Researcher: The target is an Asp23/Gls24 family envelope stress response protein from Lachnospiraceae.

Target sequence: MAENTFTVEEGVTVTDEVMAAIAGLAASDVEGISYIGNGLTRENISHAGASKLSKGIHIIREEDGSITVRLAVVLKYGYEVPKVCHEIQEKVKTNVTNMTGIQVKEVDIRIASVEVNSTGEQA

Starting binder: SSAEEEILKLILEIFESLLGQLKKSKSEKAEKFFKRFIQFVEEMLGDNPEVKKLLEEMKKEFEEYISQ

A model of the two together, with the target as the first chain:
Amino acid sequence: MAENTFTVEEGVTVTDEVMAAIAGLAASDVEGISYIGNGLTRENISHAGASKLSKGIHIIREEDGSITVRLAVVLKYGYEVPKVCHEIQEKVKTNVTNMTGIQVKEVDIRIASVEVNSTGEQA
Amino acid sequence: SSAEEEILKLILEIFESLLGQLKKSKSEKAEKFFKRFIQFVEEMLGDNPEVKKLLEEMKKEFEEYISQ
Repeated sequence: MAENTFTVEEGVTVTDEVMAAIAGLAASDVEGISYIGNGLTRENISHAGASKLSKGIHIIREEDGSITVRLAVVLKYGYEVPKVCHEIQEKVKTNVTNMTGIQVKEVDIRIASVEVNSTGEQA
Repeated sequence: SSAEEEILKLILEIFESLLGQLKKSKSEKAEKFFKRFIQFVEEMLGDNPEVKKLLEEMKKEFEEYISQ
């Protein structure tokens, strides 16, 4: 049996991959995210084999049974970064725990890049 | 759009994993968890027409499984 599973209910397990996907869904509801990833370009995406790359989410198991969710995100231009990050952290913590019963100790956000508006503004 | 495609693939990936668990465990708790997942997606992304369409397919597949 894979050691990378969580028991979320009696008789129900989820993998780290599923945990990461749930976290990604929760984060995707936050306004200001362009996509989840490590600042991937079209070139990188092609080389990595898929534009829907590994979601940019890593699940870290803590000794007390909680998890830390590590997210790499690309943010949209024009949003307040600290506010967006706080909302991501809140949404991920709340929704992952509500869905799975697993406590989220920390949500670490890495901002891989901030998109610029292609209409020619470098603000 | 690629953002919508990624969201739909995330939903599908989770759905396939949970359905596989349901087929393996055959418990009411697994069925309950699967229902919670569908509700979770509906609450988060139910306004998206493509997600709503996917949700209807997922609900249908789930109901067909249970009625066995």

Modeller: Every structure and binding outcome here is computed, not measured.

Researcher: Is the binder variant with Ile14 to Leu and Lys29 to Tyr a gain, a loss or neutral?

Modeller: A predicted loss, so the starting design remains the parent. Leu14 picks up target Val18 but leaves Ile22 and Leu25, while Tyr29 gives up lysine's salt bridge to target Glu10. The pose also shifts, and either substitution could be responsible.

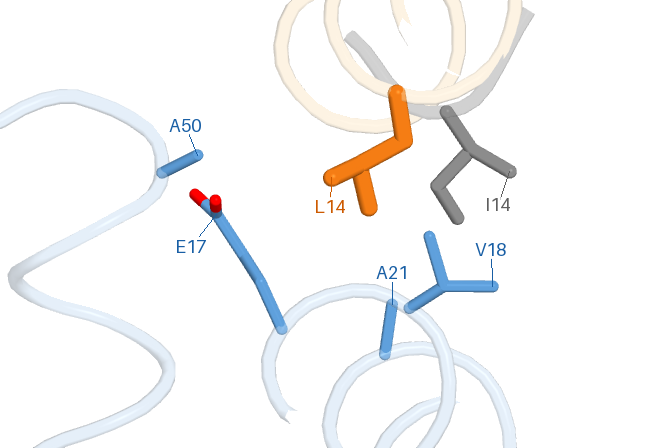
Ile14 to Leu near target Val18 and Ala21, with the old binder laid onto the new pose (old side chain gray, new orange, target blue). The close-ups each come from a single predicted structure, whose polar contacts are dashed; a bond that most other predictions lack is treated as absent in the text.

Researcher: Were the binder to carry Glu6 to Lys, Gln21 to Arg and Arg36 to Tyr, how would it fare?

Modeller: Likely far worse than the parent, with no reliable placement on the target. In the parent, Gln21 hydrogen-bonds to target Thr13, and Arg36 forms a salt bridge with target Glu9 and hydrogen bonds to the backbone of Asn98 and Met99. Disturbing those polar anchors may be the cost.

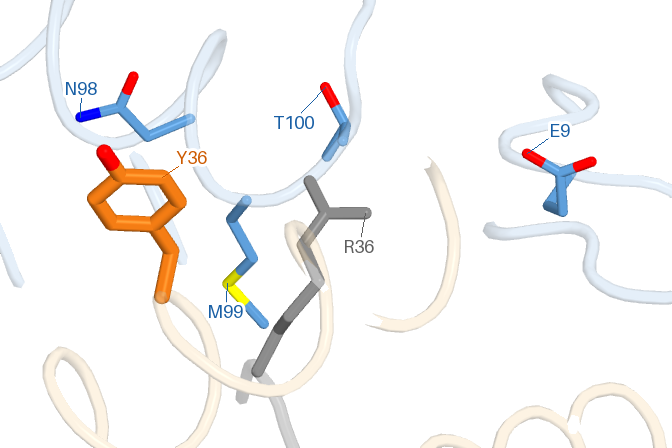
Arg36 to Tyr, with target Glu9, Asn98 and Met99.

Researcher: In which direction do Glu6 to Ile and Leu45 to Trp push binding?

Modeller: Upward, in the prediction, making this the new parent. Both old side chains only grazed the target. Ile6 now rests on target Tyr35 and Ile45, and Trp45 reaches target Ser28 and Asp29. Nonpolar bulk probably covers surface that was underused.

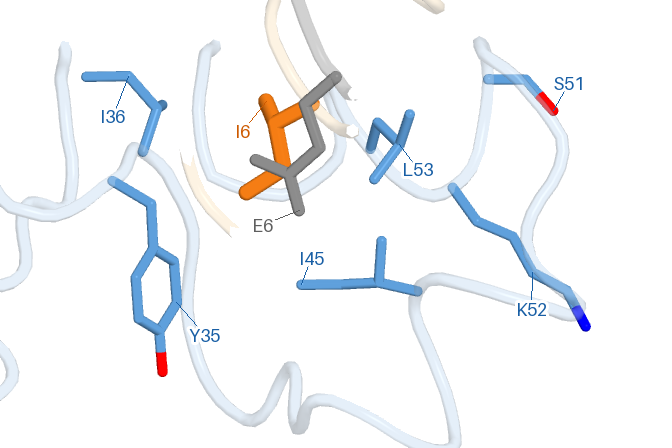
Glu6 to Ile, with target Tyr35 and Ile45.

Researcher: Do Ile6 to Leu, Ile7 to Leu and Arg36 to Phe leave binding intact?

Modeller: No, predicted binding falls sharply and no dependable pose emerges. The parent's Ile6 meets target Tyr35 and Ile45, and Ile7 meets target Leu25 and Ser28. Leucine branches differently and may fit less well. Arg36 only brushes the target in this parent, so its contacts explain little.

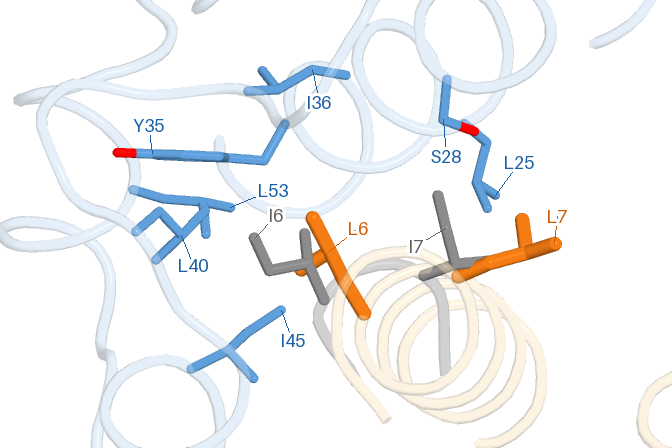
Ile6 to Leu and Ile7 to Leu, with target Leu25, Ser28, Tyr35 and Ile45.

Researcher: How would you label Glu13 to Gln, Ile14 to Leu, Lys29 to His and Phe37 to Trp?

Modeller: A large predicted loss, without a trustworthy pose. Gln13 would remove a like-charge clash with target Glu17. But Ile14 sat against target Val18, Ala21, Ile22 and Leu25, Phe37 against Met99, and Lys29 against Glu10. Reshaping that packing may outweigh any electrostatic relief.

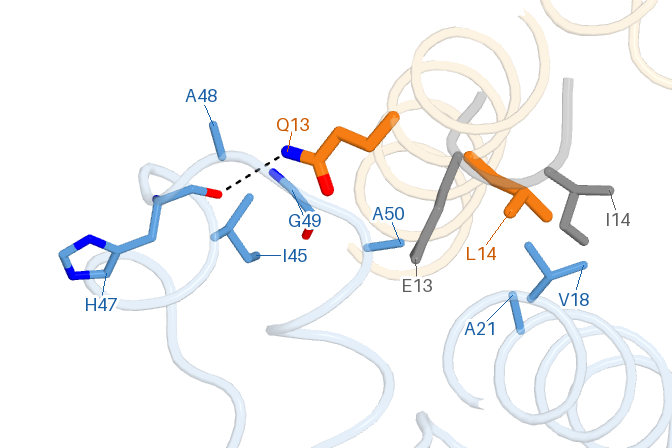
Ile14 to Leu and Glu13 to Gln, with target Val18, Ala21 and Ala50.

Researcher: How would Ser2 to Leu, Lys9 to Glu and Leu10 to Arg compare with the parent?

Modeller: Likely better, and all are carried forward. Arg10 keeps leucine's packing on target Ala21, Gly24 and Leu25, and adds hydrogen bonds to the backbone of Ile36 and Leu53. Arginine can lay its carbon stem on a greasy surface while its tip donates hydrogen bonds. Leu2 settles on target Tyr35, Thr41 and Arg42, which serine scarcely reached, and Glu9 adds target Ile45. The credit can't be divided.

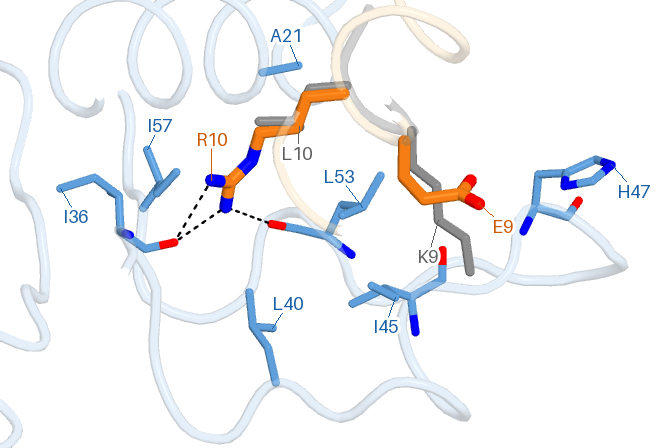
Leu10 to Arg and Lys9 to Glu, with target Ala21, Ile36, Ile45 and Leu53.

Researcher: Which way do Met44 to Leu and Trp45 to Phe move binding?

Modeller: Up, by prediction, so this becomes the parent. Leu44 keeps target Asp29 and lets go of Ala26. Phe45 keeps target Ser28 and trades Asp29 for Leu25, plausibly a better partner for a nonpolar ring.

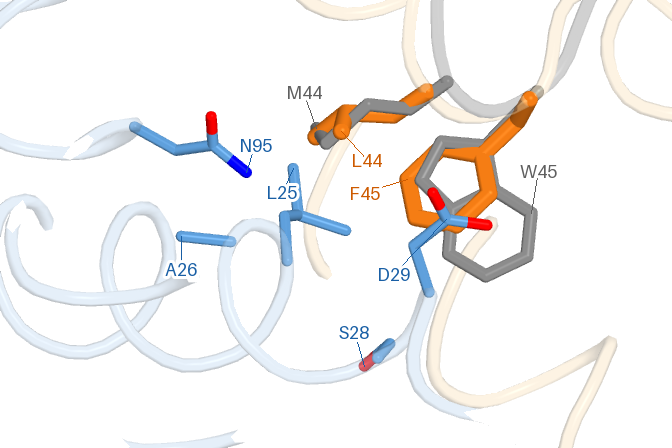
Met44 to Leu and Trp45 to Phe, with target Leu25, Ala26, Ser28 and Asp29.

Researcher: Does binding hold up with Ser1 to His, Ala30 to Met and Phe37 to Tyr?

Modeller: No, it is predicted to weaken. Met30 gains packing on target Val12 and His1 makes no lasting contact. Tyr37 meets target Met99 as phenylalanine did, with no hydrogen bond to the target for its hydroxyl. Elsewhere, binder Ile6 loses target Leu40 and binder Glu9 loses target Ile45, which may contribute.

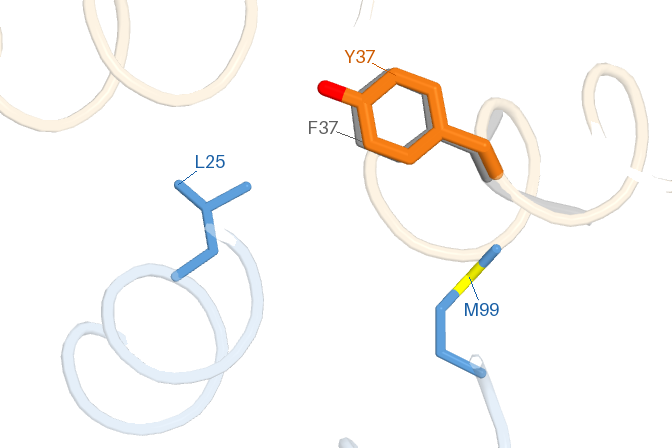
Phe37 to Tyr, with target Leu25 and Met99.

Researcher: Gain, loss or neutral for Arg10 to Glu, Leu12 to Ile and Phe33 to Trp?

Modeller: A large predicted loss. Glu10 loses the hydrogen bonds to the backbone of target Ile36 and Leu53; a carboxylate cannot donate as arginine does. Binder Leu2 and Glu5 also leave target Arg42. Trp33 adds target Val14, Ile22 and a backbone hydrogen bond to Met99, without rescuing the variant. Position 12 stays off the interface.

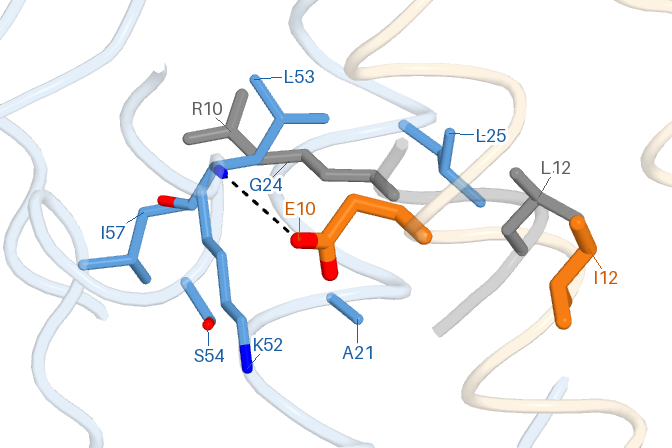
Arg10 to Glu and Leu12 to Ile, with target Ala21, Leu25 and Leu53.

Researcher: How would the binder fare with Glu13 to Lys, Ile14 to Val, Ser17 to Tyr and Phe33 to Leu?

Modeller: Likely better, giving a new parent. Lys13 turns repulsion from target Glu17 into a salt bridge. Where serine hardly touched, Tyr17 lies along target Thr13, Val14, Thr15 and Val18 and hydrogen-bonds to Thr13. The smaller Val14 still holds target Val18 and Ile22, and Leu33 holds Val8, Val12 and Met99. The new polar contacts may help, though no substitution is isolated.

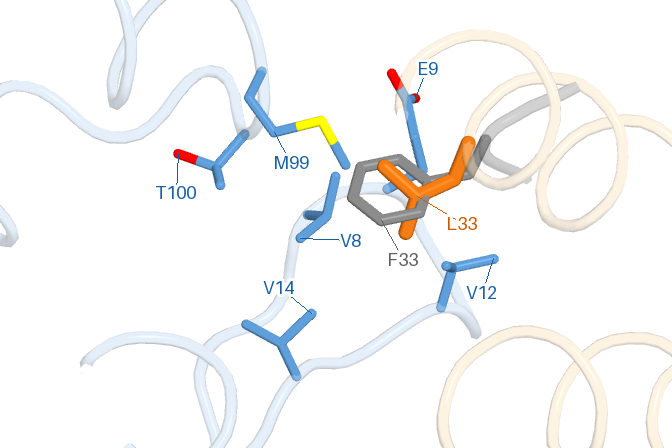
Phe33 to Leu, with target Val8, Val12 and Met99.

Researcher: Where do Arg10 to Tyr and Ser27 to Phe take binding?

Modeller: Downward, in the prediction, so the parent stays. Tyr10 retains hydrogen bonds to the backbone of target Ile36 and Leu53, and trades Gly24 for Ile57. Phe27 reaches target Gly11, while binder Ile7 loses target Leu25. The contacts don't clearly explain the drop.

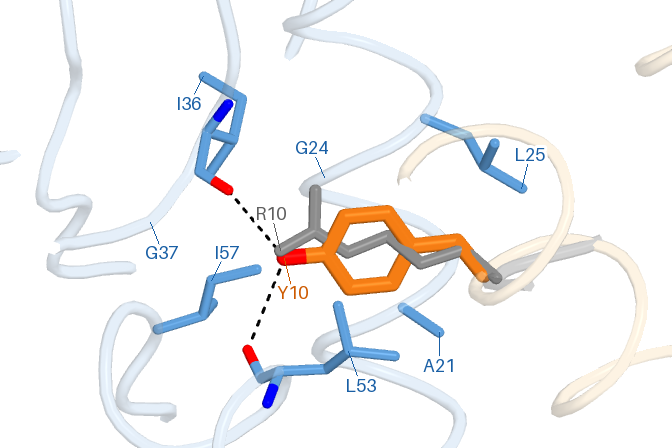
Arg10 to Tyr, with target Gly24, Ile36, Leu53 and Ile57.

Researcher: Is binding preserved with Arg10 to Gln, Glu16 to Asp, Ser25 to Ala and Lys29 to Ala?

Modeller: No, the prediction is weaker. The shorter Gln10 still touches target Ala21, Leu25 and Leu53 but lacks arginine's backbone hydrogen bonds, and binder Leu2 slips off target Tyr35 and Thr41. The other substitutions barely alter their own contacts, so position 10 is the likeliest cause.

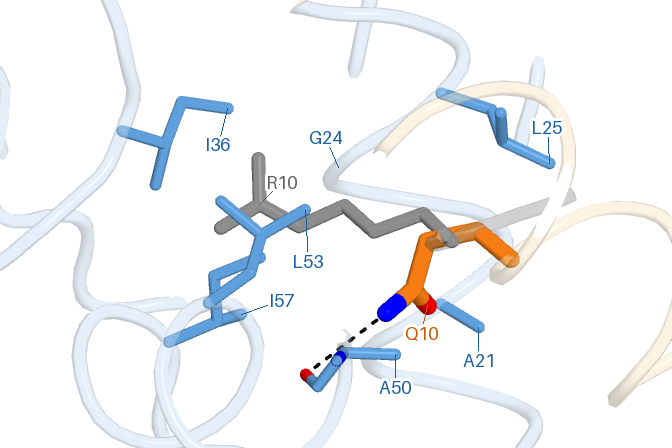
Arg10 to Gln, with target Ala21, Leu25, Ile36 and Leu53.

Researcher: What label fits Glu9 to Asp and Leu33 to Met?

Modeller: A predicted loss. Asp9, a carbon shorter, keeps target Leu53 but no longer reaches Ile45. Met33 touches the same residues as leucine. Binder Gln21 also loses a hydrogen bond to target Thr13, so the cost may be spread out.

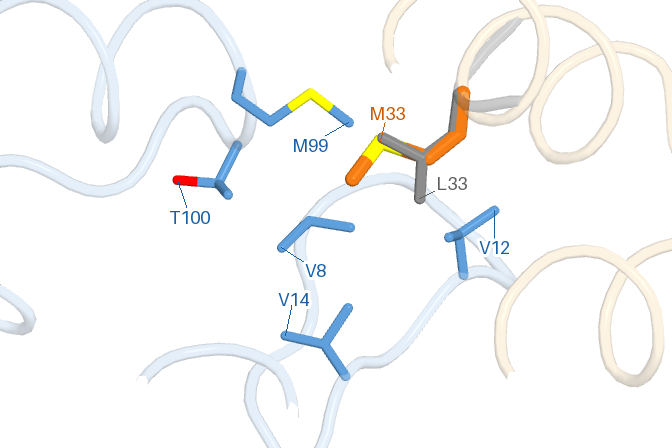
Leu33 to Met, with target Val8, Val12 and Met99.

Researcher: How would Glu5 to Ala and Arg10 to Met do against the parent?

Modeller: Likely worse. Met10 reproduces arginine's packing but not its hydrogen bonds to the target backbone, and Ala5 forfeits the salt bridge to target Arg42. That suggests packing alone cannot replace these polar contacts.

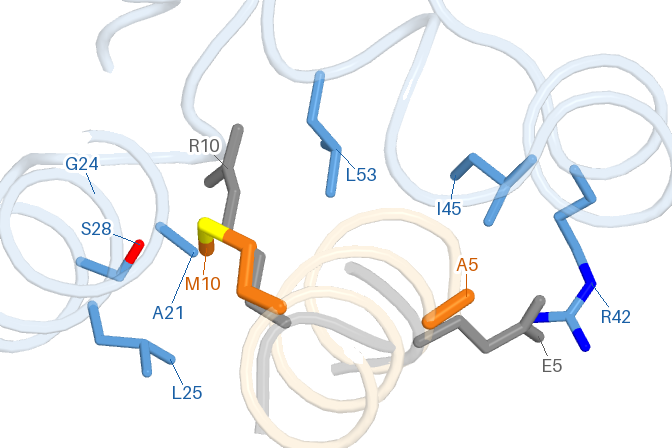
Arg10 to Met and Glu5 to Ala, with target Ala21, Leu25, Arg42 and Leu53.

Researcher: In which direction do Leu18 to Pro and Arg36 to Gln push binding?

Modeller: Steeply downward, by prediction, with no credible pose. Leu18 only skims the target, but proline there probably disrupts the binder's first helix. Replacing Arg36, which rests on target Met99, may also matter.

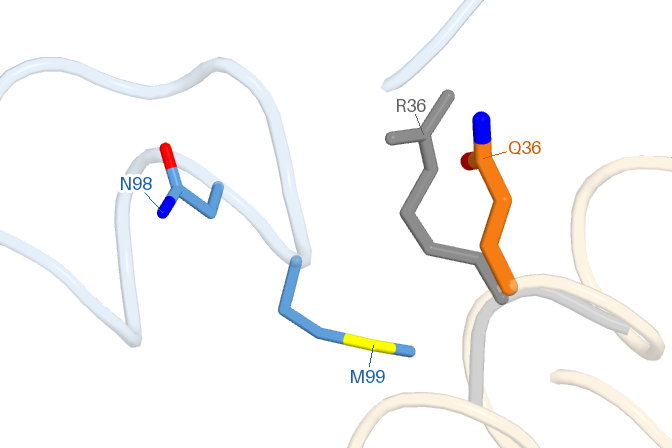
Arg36 to Gln near target Asn98 and Met99, with the variant laid onto the earlier design's pose.

Researcher: Does binding survive Lys13 to Arg, Leu33 to Glu and Phe45 to Val?

Modeller: No, it is predicted to be far weaker, and the placement is uncertain. Glu33 would put a charge against the nonpolar target residues Val8, Val12 and Met99, and Val45 may be too short to reach target Leu25 and Ser28. Arg13 keeps the charge that pairs with target Glu17, making it less suspect.

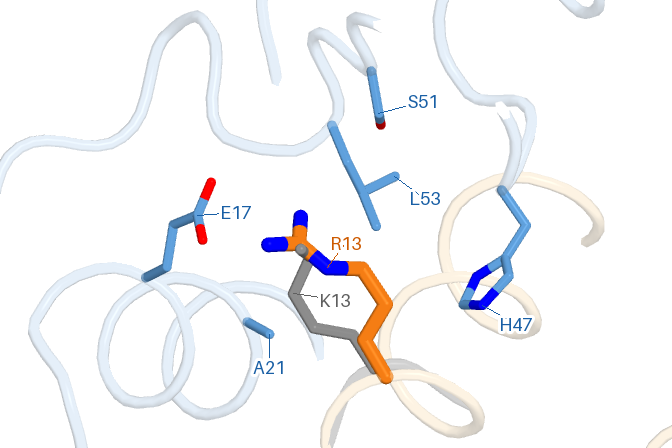
Lys13 to Arg near target Glu17 and Leu53, with the variant laid onto the earlier design's pose.

Researcher: Are Ile11 to Val and Arg36 to Leu a gain, a loss or neutral?

Modeller: A large predicted loss, again without a reliable pose. Shortening Ile11 may loosen its packing on target Leu25. Arg36 only rests on target Met99, yet every variant replacing it has lost its pose. Each carried other substitutions, so its importance remains an inference.

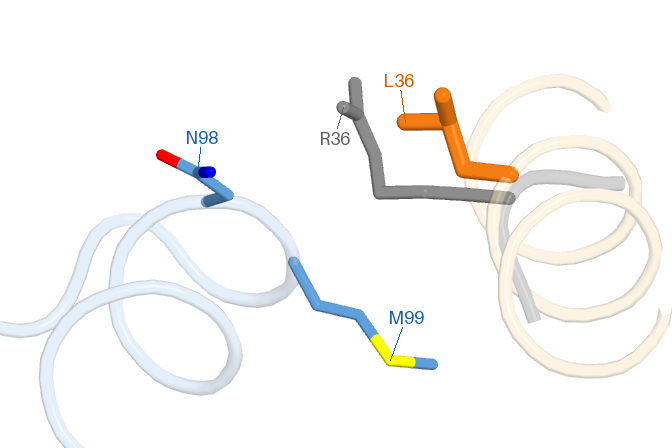
Arg36 to Leu, with target Asn98 and Met99.

Researcher: How would the binder fare with Ser1 to Ala, Glu9 to Asp, Arg10 to Glu and Phe40 to Met?

Modeller: Likely far worse. Glu10 keeps a hydrogen bond to the backbone of target Leu53 but loses Ile36, Ala21 and Gly24. Asp9 leaves target Ile45 and Leu53, and Met40 gains target Ile22 but loses Leu25 and Met99. Ala1 makes no stable contact, and binder Glu5 loses its salt bridge. Several anchors seem to loosen together.

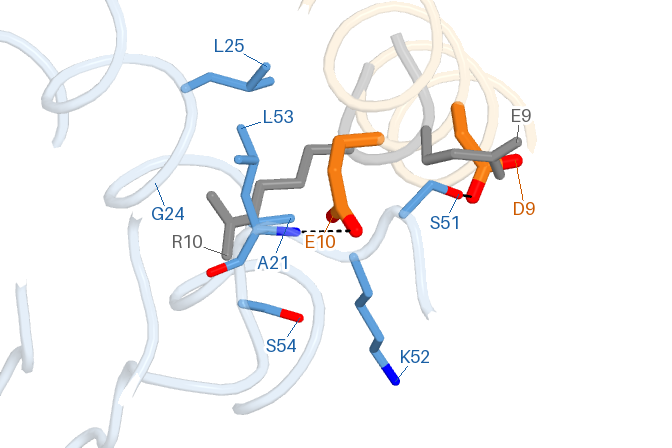
Arg10 to Glu and Glu9 to Asp, with target Leu25, Ser51, Lys52 and Leu53.

Researcher: Which design comes out best?

Modeller: The parent that introduced Lys13, Val14, Tyr17 and Leu33. It is predicted to bind far better than the start, with a confidently modelled interface.

Final binder: SLAEEIILERILKVFEYLLGQLKKSKSEKAEKLFKRFIQFVEELFGDNPEVKKLLEEMKKEFEEYISQ

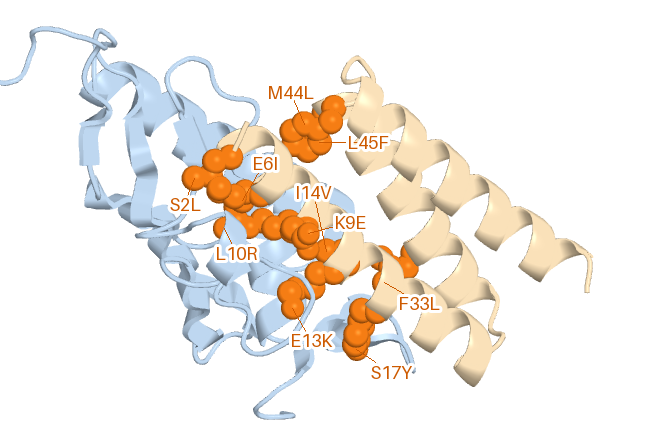
The final complex, with the target pale blue, the binder pale orange and side chains that differ from the start as orange spheres.

Researcher: What does this target want from a binder?

Modeller: The predictions favor nonpolar cover around target Leu25, from binder Ile7, Ile11, Phe37, Phe40 and Phe45. They also favor Leu2 and Ile6 on target Tyr35, a β-branched residue at binder position 14 on target Val18 and Ile22, and Leu33 on target Val8, Val12 and Met99.

Around that packing, they favor binder Arg10 bonding to the backbone of target Ile36 and Leu53, Tyr17 and Gln21 bonding to target Thr13, and complementary charges: binder Glu5 with target Arg42, and binder Lys13 with target Glu17. Binder Glu9 seems to need its length to reach target Ile45.

They disfavor replacing binder Arg10 or Arg36, acidic residues at positions 10 and 33, leucine at 14, and proline within the helix. Because substitutions always came in groups, each single-position preference is an inference.